# Editing a nanobody against noranthrone monooxygenase

The target was noranthrone monooxygenase from Clonostachys, or possibly one domain of it.

Target sequence: MGDISANIGTKAAAVIAGSFLSGAMMSISINAVPVMMDTITDSPQLLNQWARTFYYGIRTFPAISVTTALLYGYIALNRSVVKRPWGIYVAAGVTTLTMVPFTWIFMDPTNQRLFILGADVASAQVVELSEVQSLIQKWSWLHITRSLFPLLGAAIGMFATVNHH

Starting nanobody, numbered sequentially like the target: EVQLVESGGGLVQAGGSLRLFCAASGFDSDDLLLAWLRQAPGKRREWVALIIADVTILYADSVKDRFTISRDNAKNTVSLQMNSLKPEDTAIYFCARFDASYDFLWGQGTQVTVSS

Computed backbone of the complex, before any changes:
Amino acid sequence: MGDISANIGTKAAAVIAGSFLSGAMMSISINAVPVMMDTITDSPQLLNQWARTFYYGIRTFPAISVTTALLYGYIALNRSVVKRPWGIYVAAGVTTLTMVPFTWIFMDPTNQRLFILGADVASAQVVELSEVQSLIQKWSWLHITRSLFPLLGAAIGMFATVNHH
Amino acid sequence: EVQLVESGGGLVQAGGSLRLFCAASGFDSDDLLLAWLRQAPGKRREWVALIIADVTILYADSVKDRFTISRDNAKNTVSLQMNSLKPEDTAIYFCARFDASYDFLWGQGTQVTVSS
Repeated sequence: MGDISANIGTKAAAVIAGSFLSGAMMSISINAVPVMMDTITDSPQLLNQWARTFYYGIRTFPAISVTTALLYGYIALNRSVVKRPWGIYVAAGVTTLTMVPFTWIFMDPTNQRLFILGADVASAQVVELSEVQSLIQKWSWLHITRSLFPLLGAAIGMFATVNHH
Repeated sequence: EVQLVESGGGLVQAGGSLRLFCAASGFDSDDLLLAWLRQAPGKRREWVALIIADVTILYADSVKDRFTISRDNAKNTVSLQMNSLKPEDTAIYFCARFDASYDFLWGQGTQVTVSS
């Protein structure tokens, strides 16, 4: 009924999904942002590169985070049914999903400012490169911070798994 | 080539309403920003309404609660519903997009005149 070895695959999948998500997100701040900042000296082009990064990110990262959280929820339900510790897997899922309210509270104002600068470009207004760079740098720090939530969730899930919860 | 055509402008009395339309042939579904802009006589062009990445809608303070931007994906059109119009809303209104080609595109504009 409560098969612990059948569950090990699901636990591994959750930890791998959360770790992969964190790495994929971190890569943007560590690599992609420095590359665009070092190579693009045209404000409209830099804004476009950031906006494309944002667009593809909102189509993929939330989906992976929800999938990861659903895996932790499934594990927690399975552990609850067999009367084993389950709360730590809920904690892993909640930690992973914390990137969502973090985005709403801390990143959305910066996102809106960057898109407003895009509208200023469409209005044929001069947009200072240093202002675009400053906002993208702020965004990049917030983004790498946001990427730590699925990693911390994965650390919690791994701790639970190796301690035979 | 993508072409943007604005329509729906005209003369209206203060307090009235107009609905502007923006139609495009060859619209790219990857649009990152859709916008309505306006340029009043003797003033700089300014944005009035934005759709960002198909999810976030922003309005300039001067038109907030009076204008509503919307997109009709089935008809591939963007519209601007303008209510409670004021003489200071008199301008040429432009539809604009910022797309995957790294260019913003905008149409020829449609005149809106609000009489007192």

Every structure and every effect on binding described here was predicted by computer, not measured.

## Histidine in place of Asp30, lysine in place of Leu32

The first step put histidine in place of Asp30 and lysine in place of Leu32 in the nanobody's CDR1, and was predicted to be harmful. Leu32 had rested against the target's Ala51, Arg52 and Tyr55, while Asp30 grazed the latter two. The variant could not be placed reliably. A lysine beside that arginine may have been unfavorable, but neither edit was tested alone, and the starting design remained the incumbent.

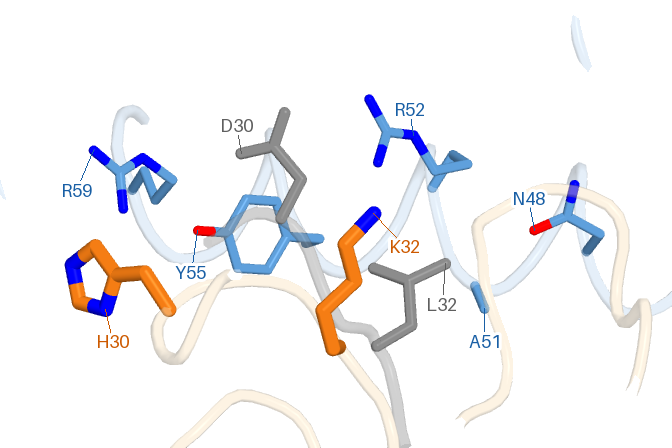
Lys32 and His30, overlaid on the earlier pose near the target's Arg52 and Tyr55, with old side chains gray, new ones orange and target residues blue. Here and below, any dashes link polar atoms that lie close in one sampled model; the description keeps to bonds found in a majority of the models.

## Leucine in place of Phe104

Leucine in place of Phe104, in CDR3, was predicted to be harmless but no improvement, and was not kept. Both side chains lay against the target's Ala122, suggesting that this small hydrophobic contact did not need a ring.

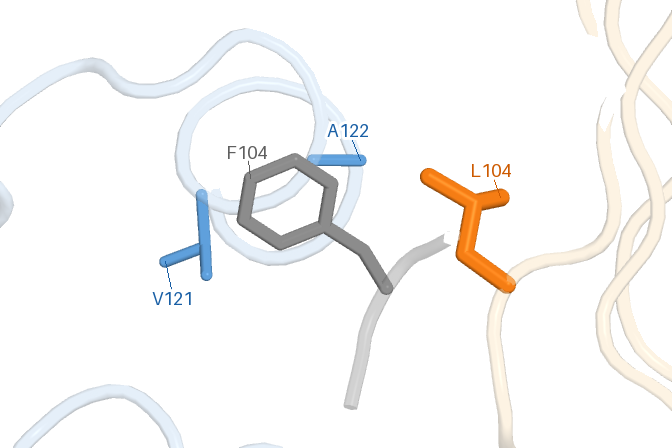
Leucine in place of Phe104, with the target's Val121 and Ala122.

## Phenylalanine in place of Leu32

With phenylalanine in place of Leu32, predicted stability hardly changed. The ring retained the target's Ala51 and Tyr55 and traded Arg52 for Phe115, while the nanobody's Phe98 lost the target's Asn48. Gains and losses may have cancelled, and leucine stayed.

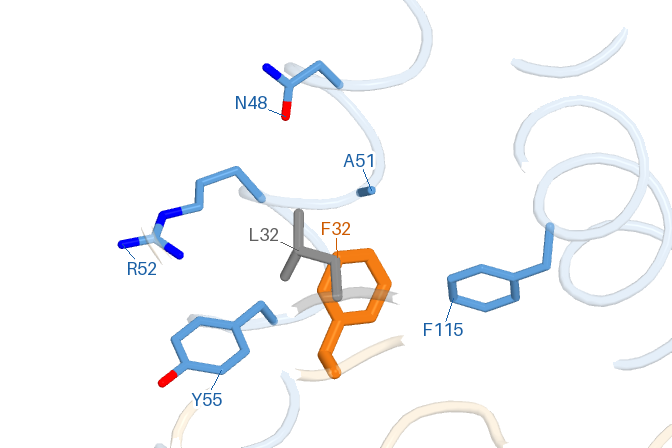
Phenylalanine in place of Leu32, with the target's Ala51, Arg52, Tyr55 and Phe115.

## Methionine in place of Leu33, proline in place of Ala53

Methionine in place of Leu33 (CDR1) and proline in place of Ala53 (CDR2) were together predicted to stabilize the complex. Methionine settled onto the target's Gly118 and Ala119, which leucine had only brushed. Proline made no lasting contact, but may have reshaped its loop: the neighboring Asp54 gained a salt bridge to the target's Arg59, and Val55 met the target's Phe54. The nanobody's Trp47 also gained a backbone hydrogen bond to the target's Ser123. The credit could not be divided, and both edits entered the incumbent.

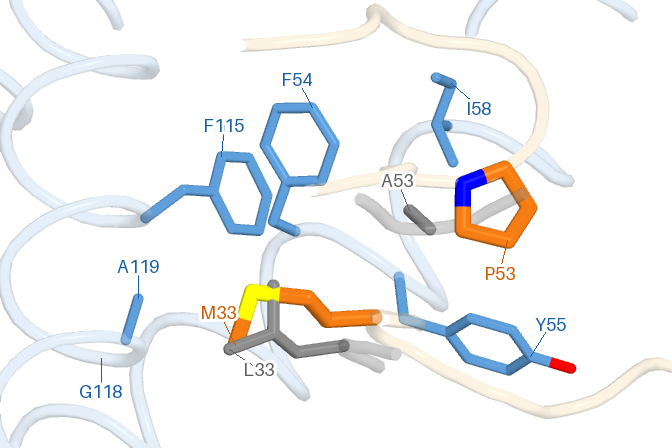
Met33 and Pro53, with the target's Phe54, Tyr55, Phe115, Gly118 and Ala119.

## Lysine in place of Phe98

Lysine in place of Phe98, in CDR3, was predicted to be helpful and was carried forward. Both residues leaned on the target's Asn48, so the contacts did not explain the gain. A flexible, polar-tipped chain may simply have suited that amide better.

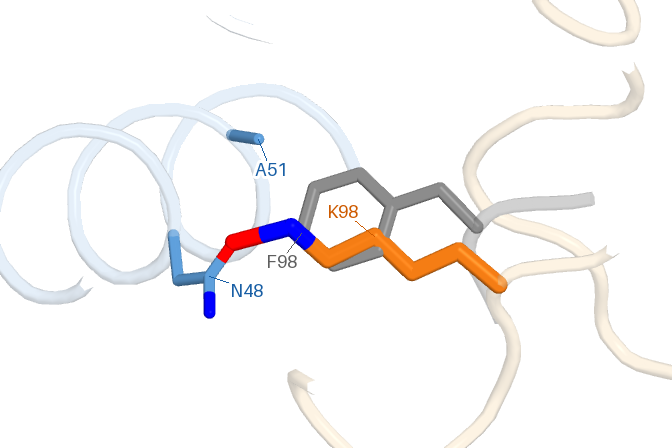
Lysine in place of Phe98, with the target's Asn48 and Ala51.

## Serine in place of Asp30

Serine in place of Asp30 was predicted to make little difference. Aspartate had skimmed the target's Tyr55, and serine only skimmed Tyr55 and Arg52. Added packing elsewhere, on the target's Arg59 and Val121, brought no clear benefit, and the incumbent stood.

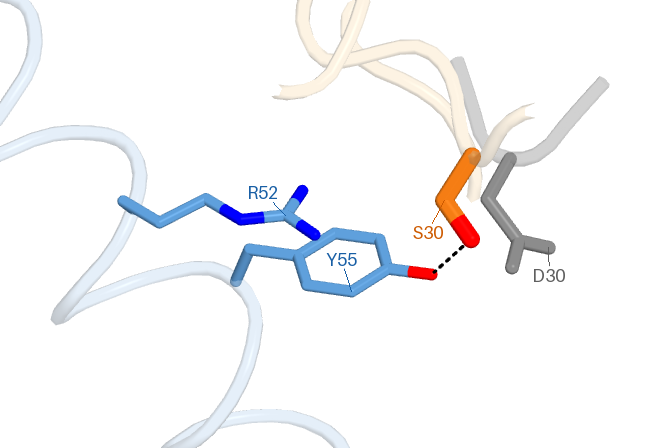
Serine in place of Asp30, with the target's Arg52 and Tyr55.

## Asparagine in place of Leu58

Asparagine in place of Leu58, in CDR2, was predicted to destabilize the complex and was dropped. Leucine had covered the target's Gln112 and Ile116. Asparagine still touched Ile116 and hydrogen-bonded to Gln112, as did the nanobody's Thr56, but the nanobody's Leu50 came off the target's Ala119. The new bonds apparently could not replace hydrophobic packing.

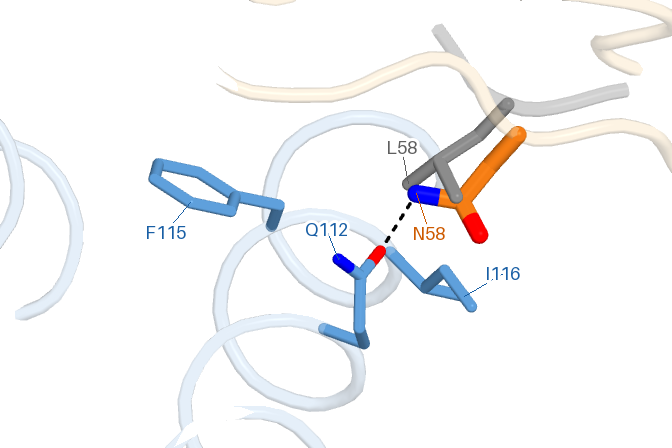
Asparagine in place of Leu58, with the target's Gln112, Phe115 and Ile116.

## Phenylalanine in place of Leu50, tryptophan in place of Ile52

This step put phenylalanine in place of Leu50 and tryptophan in place of Ile52, both in CDR2, and was predicted to be very harmful. The rings kept the old contacts with the target's Ala119 and Phe115, respectively, and tryptophan also reached Ala51 and Tyr55. However, the nanobody shifted: its Leu37 left the target's Ala122, and its Trp47 lost hydrogen bonds to Asp120 and Ser123. The combined bulk probably did not fit, and both edits were discarded.

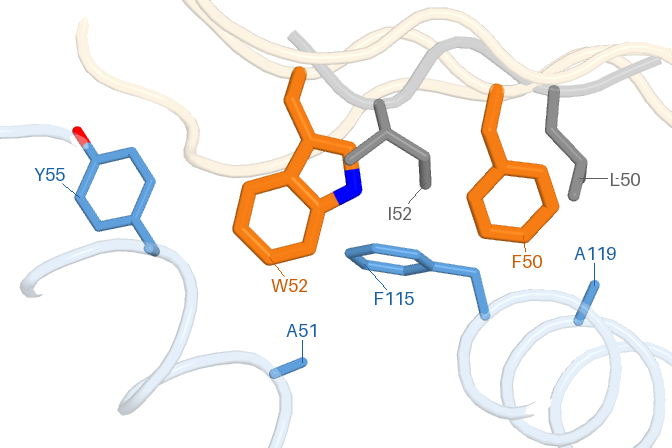
Trp52 and Phe50, with the target's Ala51, Tyr55, Phe115 and Ala119.

## Serine in place of Asp54, threonine in place of Lys98

Serine in place of Asp54, combined with threonine in place of Lys98, was predicted to be harmful. The salt bridge to the target's Arg59 and the contact with its Asn48 both disappeared, perhaps because the new side chains were too short. The nanobody's Leu32 and Leu37 also lost the target's Tyr55 and Ala122, respectively. Either edit could have been responsible, and neither was kept.

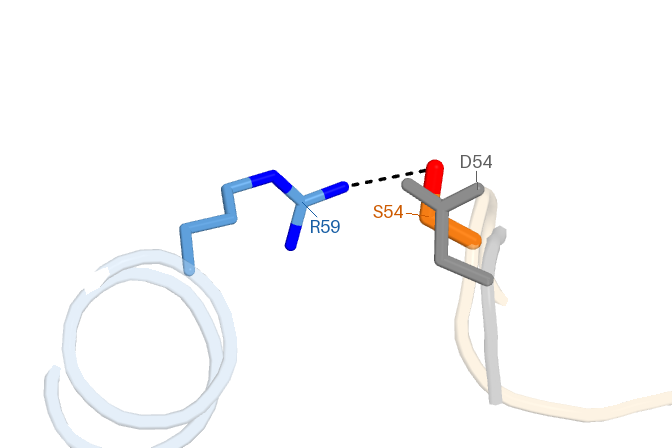
Serine in place of Asp54, with the target's Arg59.

## Leucine in place of Ala100

Leucine in place of Ala100, in CDR3, was predicted to stabilize the complex, and it joined the incumbent. Alanine had scarcely reached the target's Arg52. Leucine lay against Arg52 and Tyr55, with a backbone hydrogen bond to the arginine. The tyrosine ring and the arginine's aliphatic stem plausibly gave the longer side chain a nonpolar surface to cover.

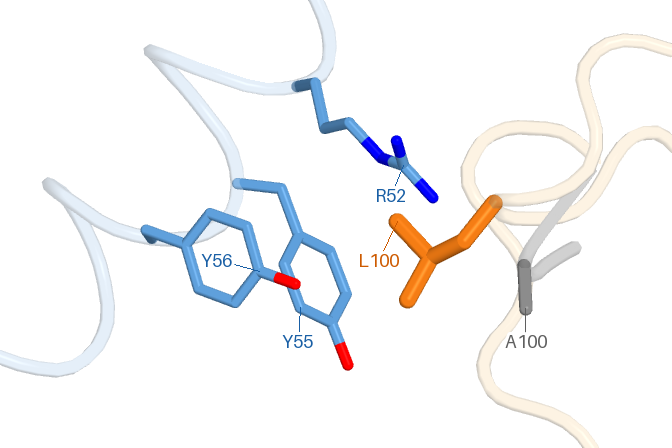
Leucine in place of Ala100, with the target's Arg52, Tyr55 and Tyr56.

## Glycine in place of Val55, aspartate in place of Ser101

Glycine in place of Val55 (CDR2) and aspartate in place of Ser101 (CDR3) were jointly predicted to be helpful, and both were adopted. Neither new residue held a stable contact, whereas valine had sat on the target's Phe54 and serine had grazed its Arg52. The nanobody's Asp54 also lost its salt bridge. The benefit may have been indirect, since the nanobody's Leu32, Met33 and Pro53 gained packing on the target's Arg52, Phe115 and Phe54, respectively.

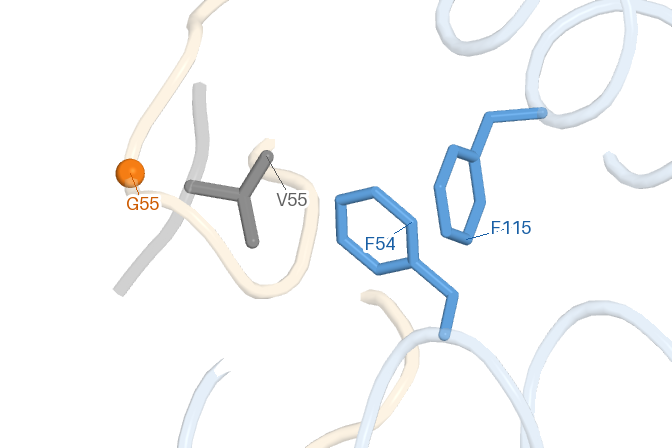
Glycine in place of Val55, with the target's Phe54 and Phe115.

## Asparagine in place of Asp31, serine in place of Asp99

Asparagine in place of Asp31 (CDR1) with serine in place of Asp99 (CDR3) was predicted to be harmless, without improving on the incumbent. Before and after, position 31 only brushed the target's Tyr55 and position 99 had no persistent partner, so these charges seemed to matter little. Both aspartates stayed.

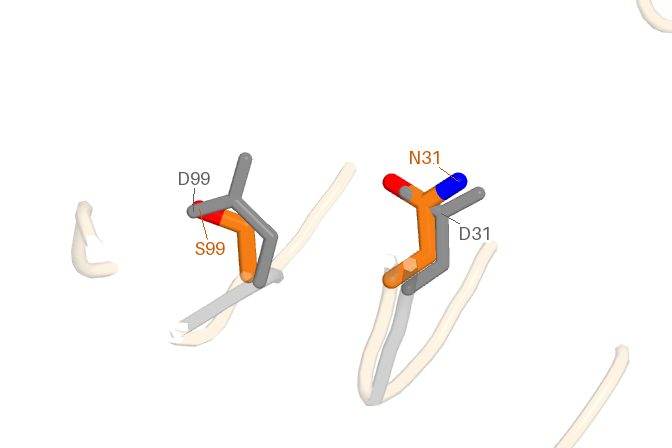
Asparagine in place of Asp31 and serine in place of Asp99, with no target residue close enough to draw.

## Aspartate in place of Leu58

Aspartate in place of Leu58 was predicted to destabilize the complex severely and was rejected. Leucine's packing on the target's Gln112 and Ile116 dwindled to a faint touch, and the nanobody's Leu50 again left the target's Ala119. A carboxylate is costlier to strip of water than an amide, which may explain a larger penalty than asparagine's.

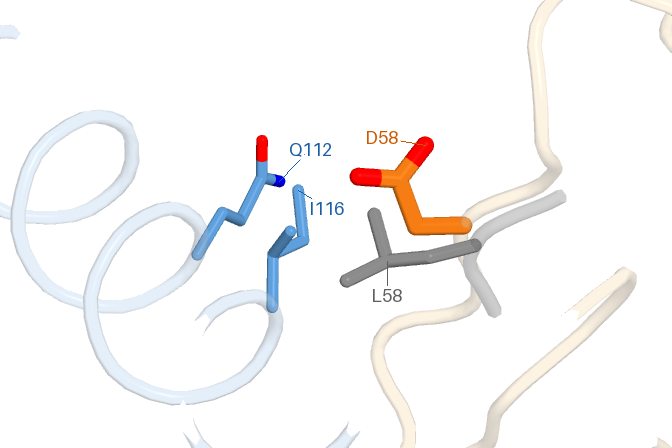
Aspartate in place of Leu58, with the target's Gln112 and Ile116.

## Valine in place of Asp54

Valine in place of Asp54 was predicted to be harmful, so aspartate stayed. It had rested on the target's Phe54, near the like-charged Asp108. Valine removed that pairing and met the target's Ile58 instead. Despite new contacts elsewhere, the nanobody's Asp30 lost a hydrogen bond to the target's Tyr55, Leu32 lost Arg52, and Lys98 lost Asn48. Aspartate may have helped hold the loops in position.

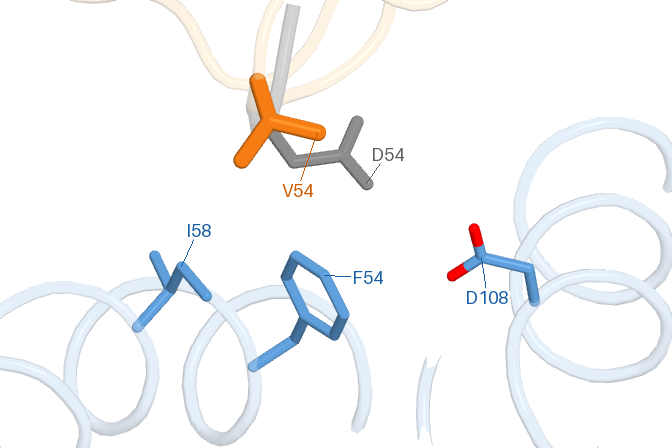
Valine in place of Asp54, with the target's Phe54, Ile58 and Asp108.

## Isoleucine in place of Leu32, aspartate in place of Leu58

Pairing isoleucine in place of Leu32 with aspartate in place of Leu58 was predicted to be strongly destabilizing, and neither was retained. Isoleucine kept the target's Arg52 and Tyr55 and added Ala51, but aspartate again largely let go of Gln112 and Ile116. Since that edit alone had been very harmful, it was probably enough to explain the result.

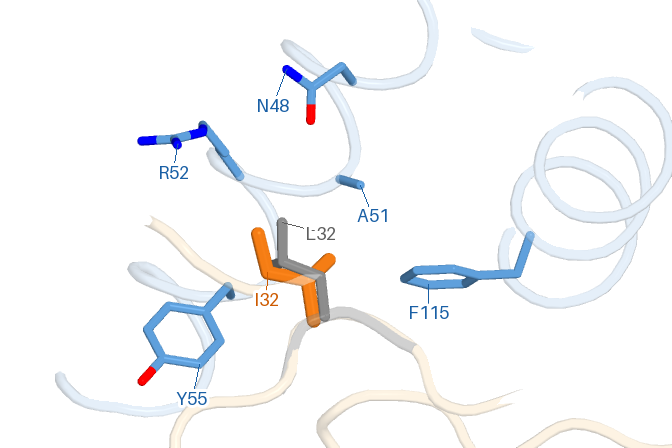
Isoleucine in place of Leu32, with the target's Ala51, Arg52 and Tyr55.

## Serine in place of Thr56

The modelled complex was about as stable with serine in place of Thr56, in CDR2. Threonine's contact with the target's Gln112 vanished, which suggested that it had contributed little. The incumbent was unchanged.

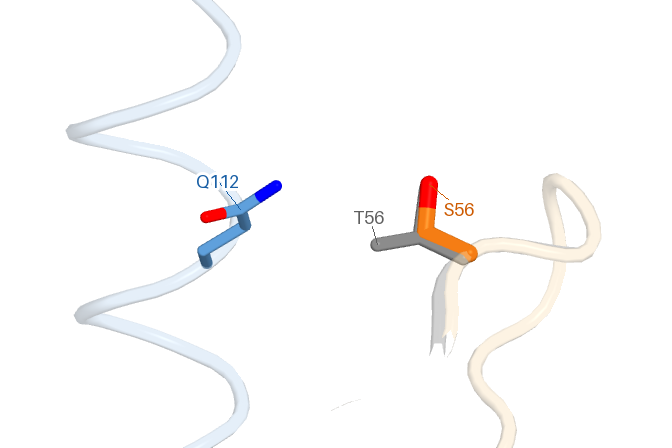
Serine in place of Thr56, with the target's Gln112.

## Threonine in place of Ile52, asparagine in place of Phe104

Threonine in place of Ile52 together with asparagine in place of Phe104 was predicted to be highly harmful and was set aside. The two positions still touched the target's Phe115 and Ala122, respectively, but now with polar groups. The nanobody's Met33 lost Phe115, its Leu50 lost Ala119, and its Arg45 lost a hydrogen bond to the Ala122 backbone. Reduced hydrophobic cover was a likely cause, though the edits were not separated.

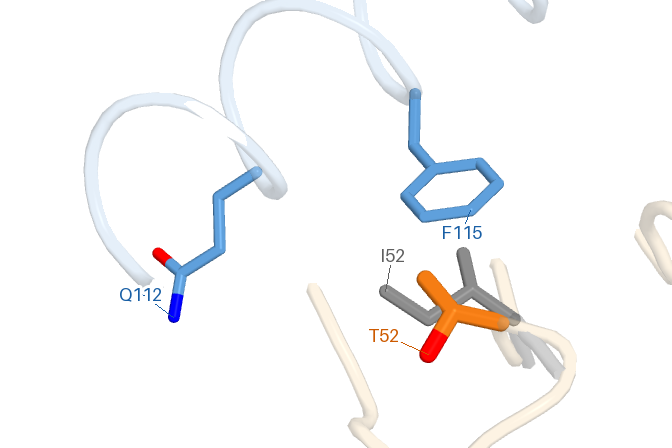
Threonine in place of Ile52, with the target's Gln112 and Phe115.

## What this target wants from a binder

The best design carried Met33, Pro53, Gly55, Lys98, Leu100 and Asp101. Its interface was modelled with confidence, and it was predicted to form a far more stable complex than the starting nanobody.

Final sequence: EVQLVESGGGLVQAGGSLRLFCAASGFDSDDLMLAWLRQAPGKRREWVALIIPDGTILYADSVKDRFTISRDNAKNTVSLQMNSLKPEDTAIYFCARKDLDYDFLWGQGTQVTVSS

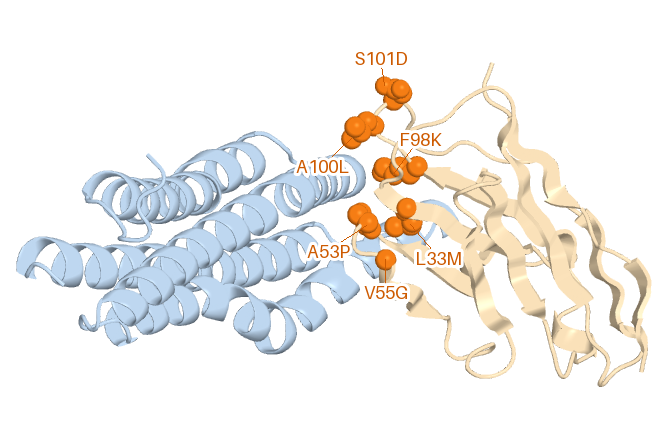
The final complex, with the target pale blue, the nanobody pale orange and the side chains that differ from the start as orange spheres.

The predictions favored hydrophobic cover on two helical patches of the target. One, from Gln112 to Ala122, took mostly medium-sized aliphatic side chains at nanobody positions 33, 50, 52 and 58, with phenylalanine or leucine at 104. The nanobody's framework completed it: Leu37 and Trp106 lay on the target's Ala122, Arg45 bonded to that residue's backbone, and Trp47 hydrogen-bonded to Asp120 and Ser123.

The other patch, around the target's Arg52 and Tyr55, favored leucine at nanobody position 100 and accepted leucine or phenylalanine at 32. Nearby, lysine was preferred to phenylalanine at 98, against the target's Asn48, and aspartate to valine at 54, against the target's Phe54.

The predictions argued against polar residues at nanobody position 58, especially aspartate. They also disfavored paired large rings at 50 and 52, paired polar residues at 52 and 104, and histidine at 30 with lysine at 32. New hydrogen bonds or extra contacts did not pay when existing packing was lost.